Q: What is the starting design, and how does it sit on its target?

Target, a phage tail assembly chaperone from Thalassolituus: MSEETGKKIGLTIGEDELRFNVSLSAYNNCLNSMTESNKVAPSFNFAIATVHPEDKEKLMVWLDQGLATDIAGHLMTEFRPKVQITVKA

Starting antibody Fv: VH: EVQLLESGGGLVQPGGSLRLSCAASGFIDSFAFMAWVRQAPGKGLEWVSRIYSSDGSTHYADSVKGRFTISRDNSKNTLYLQMNSLRAEDTAVYYCAGQRDDDDDGYGYGSYGYFDHWGQGTLVTVSS VL: DIQMTQSPSSLSASVGDRVTITCRASQSIYNLLAWYQQKPGKAPKLLIYKATSLQTGVPSRFSGSGSGTEFSLTISGLQPDDFATYYCQQSRTHLWTFGQGTKVEIK

Folding the sequences together gives this model.
């Protein structure tokens, strides 16, 4: 079997709880697609690509309200490991 | 290349039951989801049901909810559609279809919801 | 649920023509739209996904455009192999729906 490649992330948005599974490739694709003038479409695609299918309709309600970049930002922040990176002296 | 082949179609009376099968030539769990799509003679396409590989969750069109059950057996590489309480309006060619792994994003849930693989269909006729 | 309306229902065209088929959604579906080609007696074949992305192996004369509620499939330089019925399909909700189809016939 392949190694597991995704991190399960839950977000609470308003009163809704949504489940996501974020793979490294989905994270990298989102990051690589963003430009100064093109952030909404990559964020939208990332949220759709990673949402649990049962939560997709709830996600669409919030995407209708313009939260694509906010949702993607929270997912990307939670995907990164919480490790300290320091410069060796 | 994974191929899909449906079987189990035939003539059945109203109120009867049939079970359709869809055999995959590769691993069926490599599909993000699998589905049944039907087409009545001379008519357009109608989505019937879907099952996701990620958690086994299922969804049904309102026209078949409560009468049809989608299921899969990974050990047999087979998707099923159990059709009960059949009606004349269920007469159609039934296609097995699915979305293989991910588009260019490298993601496998299938939330974009398109069908990049199709079988050749099996005819179900519901008639007295 | 979301209704998908295609126009025209049918059209006649000649080899080499530029053909455009439209699909209208009853509410915004963003880019969650796919296009399929179906020839008589055959299964549908995916052409376009995510409204504008060309499926692998599909000729580049096919292109998709649009977002929200208005979508188009364009065939630039129609070939004999392209005479078929075309369907759009939305996947915004868990209740997936197809347009009623557009038949492209030889003139």
């Amino acid at each position: 079997m392949s190694e597991e490649t995704g991190k399960k992330i839950g977000l609470t948005i308003g009163e809704d709880e949504l489940r996501f599974n974020v793979s490294l490739s989905a994270y990298n694709n989102c990051l690589n697609s963003m430009t100064e003038s093109n952030k909404v479409a990559p964020s939208f695609n990332f949220a759709i690509a990673t949402v649990h299918p049962e939560d997709k309709e709830k996600l669409m309600v919030w995407l209708d309200q313009g939260l694509a970049t906010d949702i993607a930002g929270h997912l990307m922040t939670e995907f990164r490991p919480k490790v300290q990176i320091t410069v060796k002296a | 290349e994974v191929q899909l082949l449906e079987s189990g179609g035939g003539l059945v009376q109203p109120g009867g039951s049939l079970r359709l099968s869809c055999a995959a030539s590769g691993f069926i769990d490599s599909f993000a989801f699998m589905a049944w799509v039907r087409q009545a003679p001379g008519k357009g396409l109608e989505w019937v049901s879907r099952i996701y590989s990620s958690d086994g969750s299922t969804h049904y069109a309102d026209s078949v909810k409560g009468r049809f059950t989608i299921s899969r057996d990974n050990s047999k590489n087979t998707l099923y559609l159990q059709m009960n309480s059949l009606r004349a309006e269920d007469t159609a060619v039934y296609y097995c279809a699915g979305q293989r792994d991910d588009d260019d994003d490298g993601y496998g849930y299938g939330s974009y919801g398109y069908f990049d693989h199709w079988g050749q269909g099996t005819l179900v006729t519901v008639s007295s | 649920d979301i209704q998908m309306t295609q126009s025209p229902s049918s059209l006649s065209a000649s080899v080499g023509d530029r053909v455009t088929i439209t699909c209208r959604a009853s509410q915004s579906i963003y880019n969650l739209l796919a296009w399929y080609q179906q020839k008589p007696g055959k299964a549908p074949k995916l052409l376009i996904y995510k409204a504008t992305s060309l499926q692998t192996g599909v000729p580049s004369r096919f292109s998709g455009s649009g977002s929200g509620t208005e979508f188009s499939l364009t065939i630039s330089g129609l070939q004999p192999d392209d005479f078929a019925t075309y369907y759009c399909q939305q996947s915004r909700t868990h209740l997936w729906t197809f347009g009623q189809g557009t038949k492209v016939e030889i003139k």

A: With each chain numbered sequentially, heavy-chain CDR-H2 meets target H52, P53 and E54, while CDR-H3 covers target I48 and A49 and reaches N21 and N29. The light chain rests against target F44 and M60, with polar links to N45, K56, E57 and D64. All structures and outcomes here are predictions, with no binding measurements behind them.

Q: What does heavy-chain Y112L do?

A: Computed binding goes down. The tyrosine lies against target I48 and A49 and hydrogen-bonds to the N45 backbone. Leucine keeps only A49, suggesting that it is too small to cover this stretch of helix. The salt bridge from light-chain R92 to target D64 also disappears.

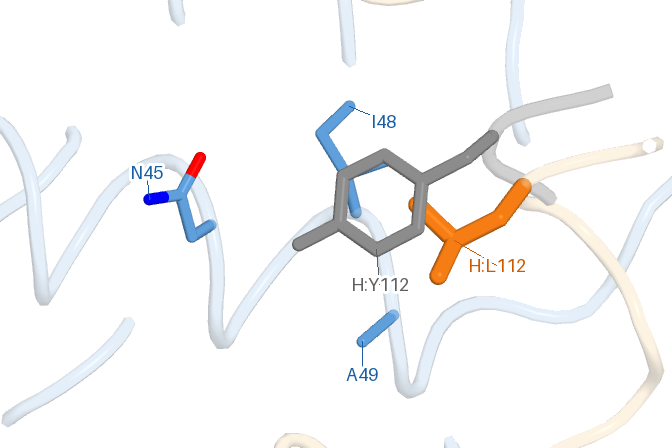
Heavy-chain Y112L beside target N45, I48 and A49, with the old side chain gray, the new one orange and target residues blue. The close-ups each come from a single predicted structure, whose polar contacts are dashed; the discussion ignores those that don't recur across predictions.

Q: How about light-chain R92L with H94N?

A: The score is about level, so the start remains the baseline. Leucine keeps target M60 and adds E57, but gives up the D64 salt bridge. Asparagine loses the histidine's hydrogen bonds to target E57, and the pose shifts. New nonpolar contact may offset the polar losses.

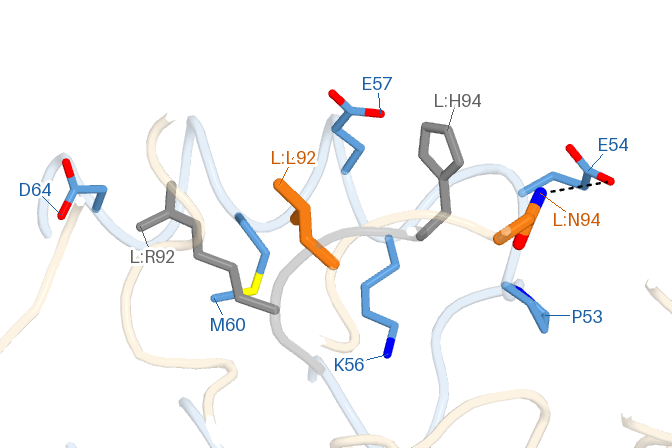
Light-chain R92L and H94N near target E57, M60 and D64.

Q: And heavy-chain S111A?

A: The calculation favors it, and it becomes the baseline. Alanine keeps the contact with target I48 and the backbone hydrogen bond to K56, but loses serine's bond to the target V51 backbone. Burying a hydroxyl means stripping away its water, so a small nonpolar group may suit this spot better.

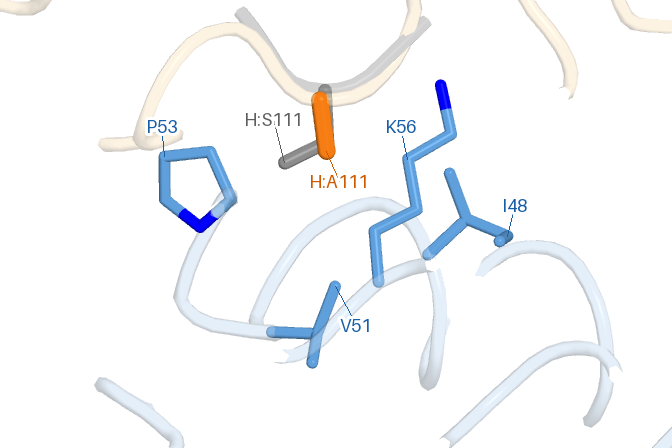
Heavy-chain S111A among target I48, V51 and K56.

Q: What happens with heavy-chain Y52V?

A: Computed binding drops sharply. Both side chains touch target P53, so the contacts alone don't explain it. Aromatic rings often stack well against proline, which valine may be unable to match.

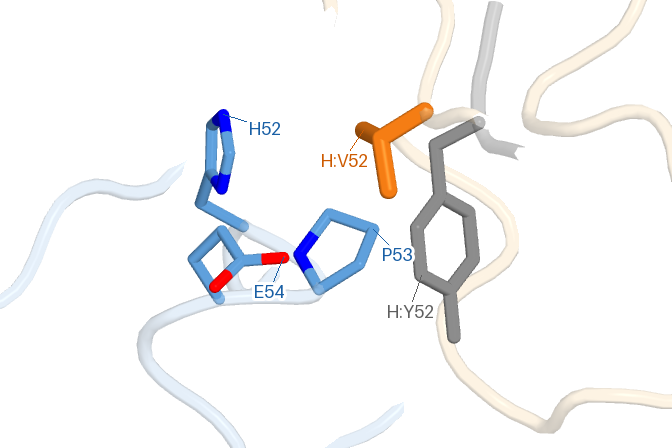
Heavy-chain Y52V beside target H52, P53 and E54.

Q: What about light-chain Y30I with S91E?

A: This design is strongly disfavored, and the model cannot place it reliably. In the baseline, the tyrosine covers target F44 and M60 and hydrogen-bonds to D64, while the serine's backbone binds target K56. Losing the ring and hydroxyl, or crowding in a glutamate, could be responsible.

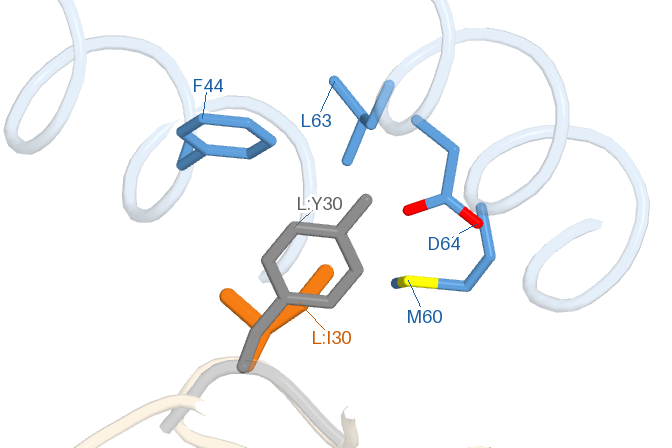
Light-chain Y30I with target F44, M60 and D64.

Q: And light-chain R92Q?

A: It is far inferior by the score, with no dependable pose. Arginine lies along target M60 and pairs with D64. Since the earlier leucine design holds level without that salt bridge, charge is probably only part of the story. Glutamine may supply neither the charge nor enough nonpolar surface.

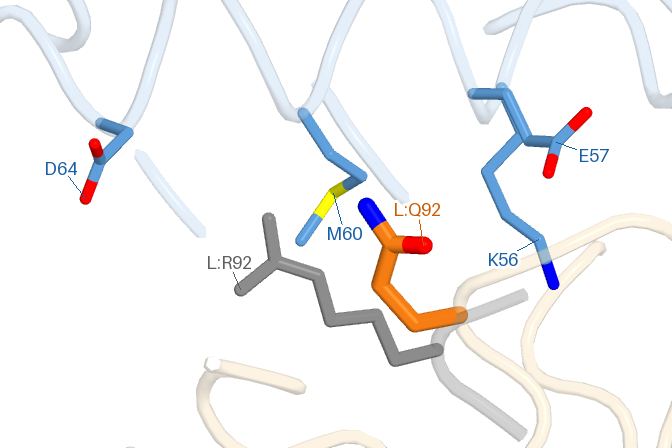
Light-chain R92Q near target M60 and D64.

Q: How does heavy-chain Y112F fare with light-chain S91R?

A: Computed binding falls steeply, and the placement becomes uncertain. Phenylalanine lacks the hydroxyl available for bonding to target N45, while arginine could bring bulk and positive charge against target K56. Neither mutation can be blamed alone.

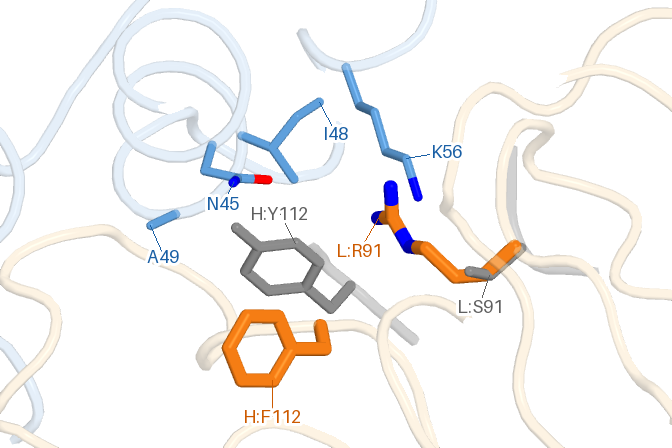
Heavy-chain Y112F and light-chain S91R, laid onto the earlier design's pose, with target N45, I48, A49 and K56.

Q: What does heavy-chain S57N give?

A: The calculation disfavors it. Asparagine touches and hydrogen-bonds to target E54 just as serine does. The cost may lie elsewhere, as heavy-chain D55 loses its packing against target H52, and light-chain R92 against target M60.

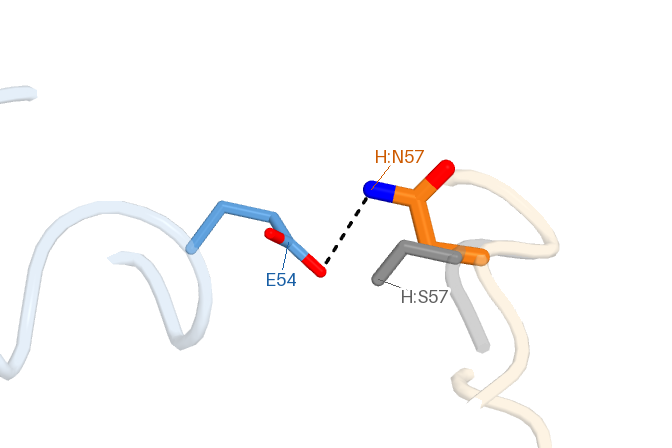
Heavy-chain S57N next to target E54.

Q: And light-chain L32I?

A: Computed binding declines. Isoleucine keeps target M60 and even adds I48, but heavy-chain Y112 loses its hydrogen bond to the target N45 backbone. Branching closer to the main chain may nudge that neighbor out of position.

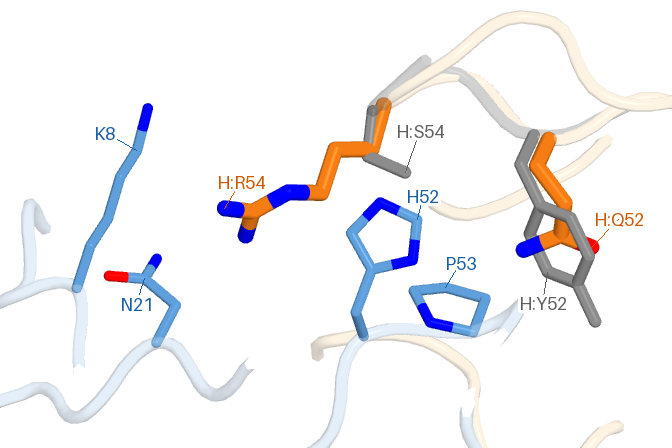
Heavy-chain S54R and Y52Q near target N21, H52 and P53, a design that comes between the S57N and L32I designs.

Q: How does that intervening design, heavy-chain Y52Q with S54R, compare with the same baseline?

A: It is far inferior by the score. Glutamine still meets target P53, while arginine only grazes target N21, in place of serine's faint contact with H52 and P53. As with valine, the missing aromatic ring is a plausible cause, though the arginine may contribute.

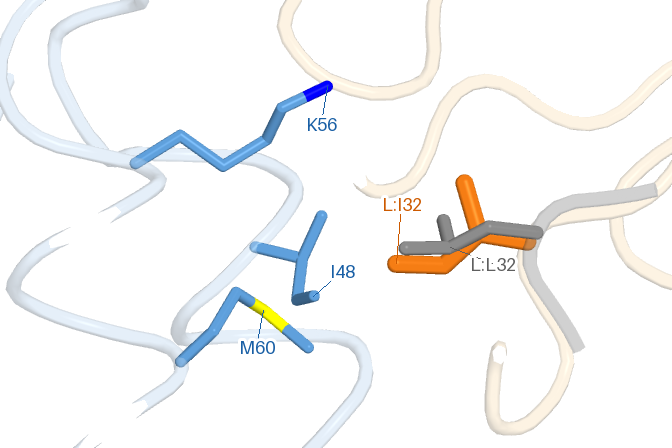
Light-chain L32I among target I48, K56 and M60.

Q: What comes of heavy-chain G106D with Y112W?

A: Computed binding goes up, and both mutations join the baseline. Where glycine only brushes target S25, aspartate hydrogen-bonds to N29 and touches A49, although heavy-chain D104 loses its own bond to target N29. Tryptophan gives up the tyrosine's hydrogen bonds and spreads over target N45, I48 and A49. The broader ring, the new polar link or both may account for the gain.

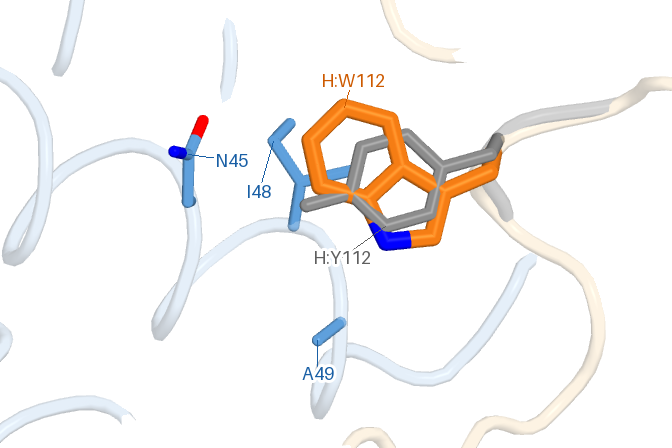
Heavy-chain Y112W against target N45, I48 and A49.

Q: How about heavy-chain D105Y with light-chain Y30F?

A: The calculation strongly disfavors the pair. The aspartate touches target N29, whereas the new tyrosine finds no lasting partner. Phenylalanine still covers target F44 and M60 but cannot hydrogen-bond to D64. Either loss could matter.

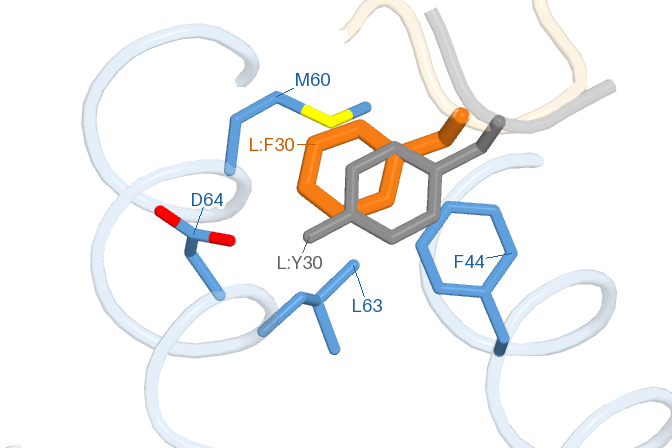
Light-chain Y30F with target F44, M60 and D64.

Q: And heavy-chain Y107A with Y109M?

A: This design is superior by the score and becomes the baseline. Heavy-chain position 107 only skims the target before and after. Methionine keeps target N21, H52 and P53 while letting go of F20 and V51. The contacts offer no clear reason, though shedding two bulky rings may help the loop settle.

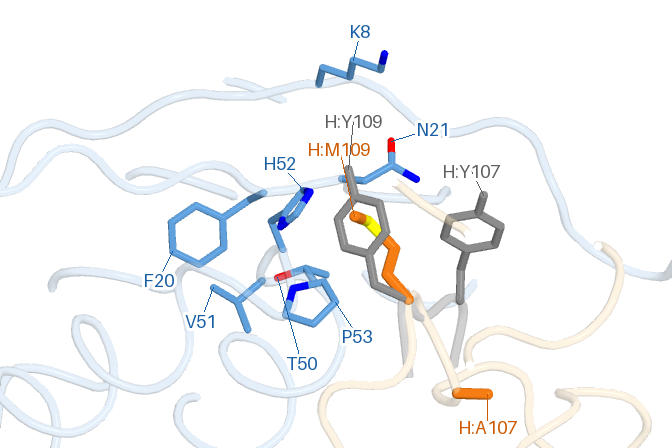
Heavy-chain Y109M and Y107A near target F20, N21, V51, H52 and P53.

Q: What about heavy-chain F27M with G108D?

A: Computed binding hardly moves, and the baseline stays. Heavy-chain position 27 has no stable target contact either way. Aspartate sits more firmly against target A49, and light-chain L32 trades target M60 for F44, with no evident net benefit.

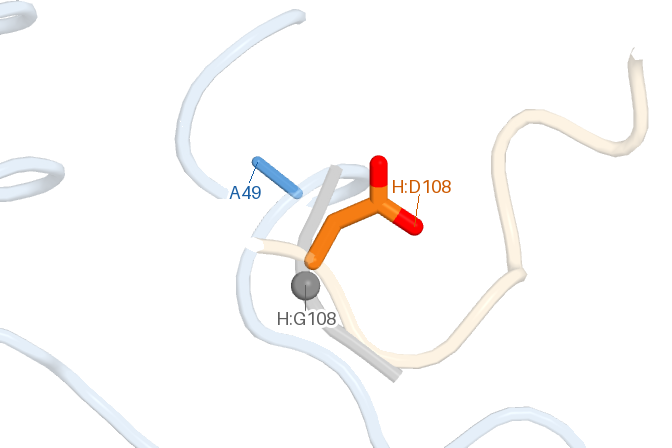
Heavy-chain G108D beside target A49.

Q: And heavy-chain S30L with S57D?

A: The score is essentially unchanged, so neither is kept. Heavy-chain position 30 stays off the interface. Aspartate replaces a hydrogen bond to target E54 with a nearby like charge, a penalty perhaps balanced by heavy-chain D55 gaining a salt bridge to target R19 and a hydrogen bond to H52.

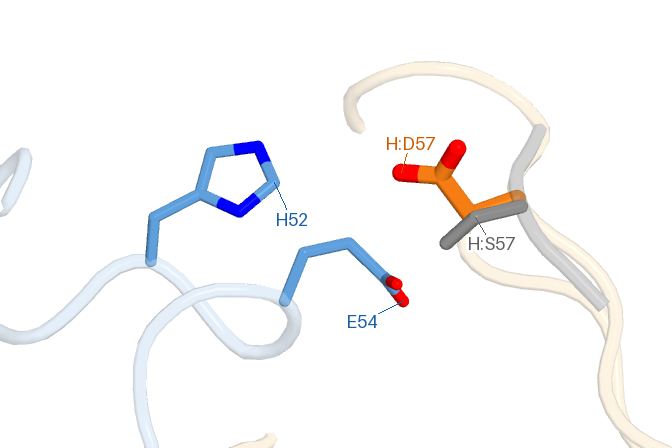
Heavy-chain S57D near target H52 and E54.

Q: Which design is best overall?

A: The one carrying heavy-chain G106D, Y107A, Y109M, S111A and Y112W, with the light chain unchanged. Its computed binding is far above the start's, and its interface is confidently predicted.

Its sequence: VH: EVQLLESGGGLVQPGGSLRLSCAASGFIDSFAFMAWVRQAPGKGLEWVSRIYSSDGSTHYADSVKGRFTISRDNSKNTLYLQMNSLRAEDTAVYYCAGQRDDDDDDAGMGAWGYFDHWGQGTLVTVSS VL: DIQMTQSPSSLSASVGDRVTITCRASQSIYNLLAWYQQKPGKAPKLLIYKATSLQTGVPSRFSGSGSGTEFSLTISGLQPDDFATYYCQQSRTHLWTFGQGTKVEIK

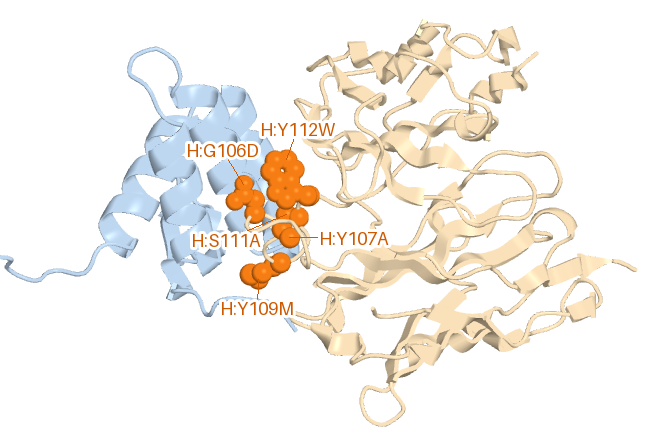
The whole final complex, with the target pale blue, the binder pale orange and side chains that differ from the start as orange spheres.

Q: What does this target want from a binder?

A: The predictions favor nonpolar cover around target I48, with a small alanine at heavy-chain 111 and a large aromatic at 112. They also favor heavy-chain D106 bonding to target N29, and a slimmer loop with heavy-chain A107 and M109, though only S111A shows its gain in isolation. Toward target P53 and E54, they favor keeping heavy-chain Y52's ring and the hydrogen bonds of heavy-chain S57 and H59. Around target M60 and D64, light-chain Y30, L32 and R92 provide the preferred mix of packing and polar partners.

They disfavor nonaromatic replacements at heavy-chain 52 or 112, heavy-chain S57N, and light-chain L32I or R92Q. Replacing light-chain Y30 or putting a charge at light-chain 91 also looks risky, though that evidence comes only from paired mutations.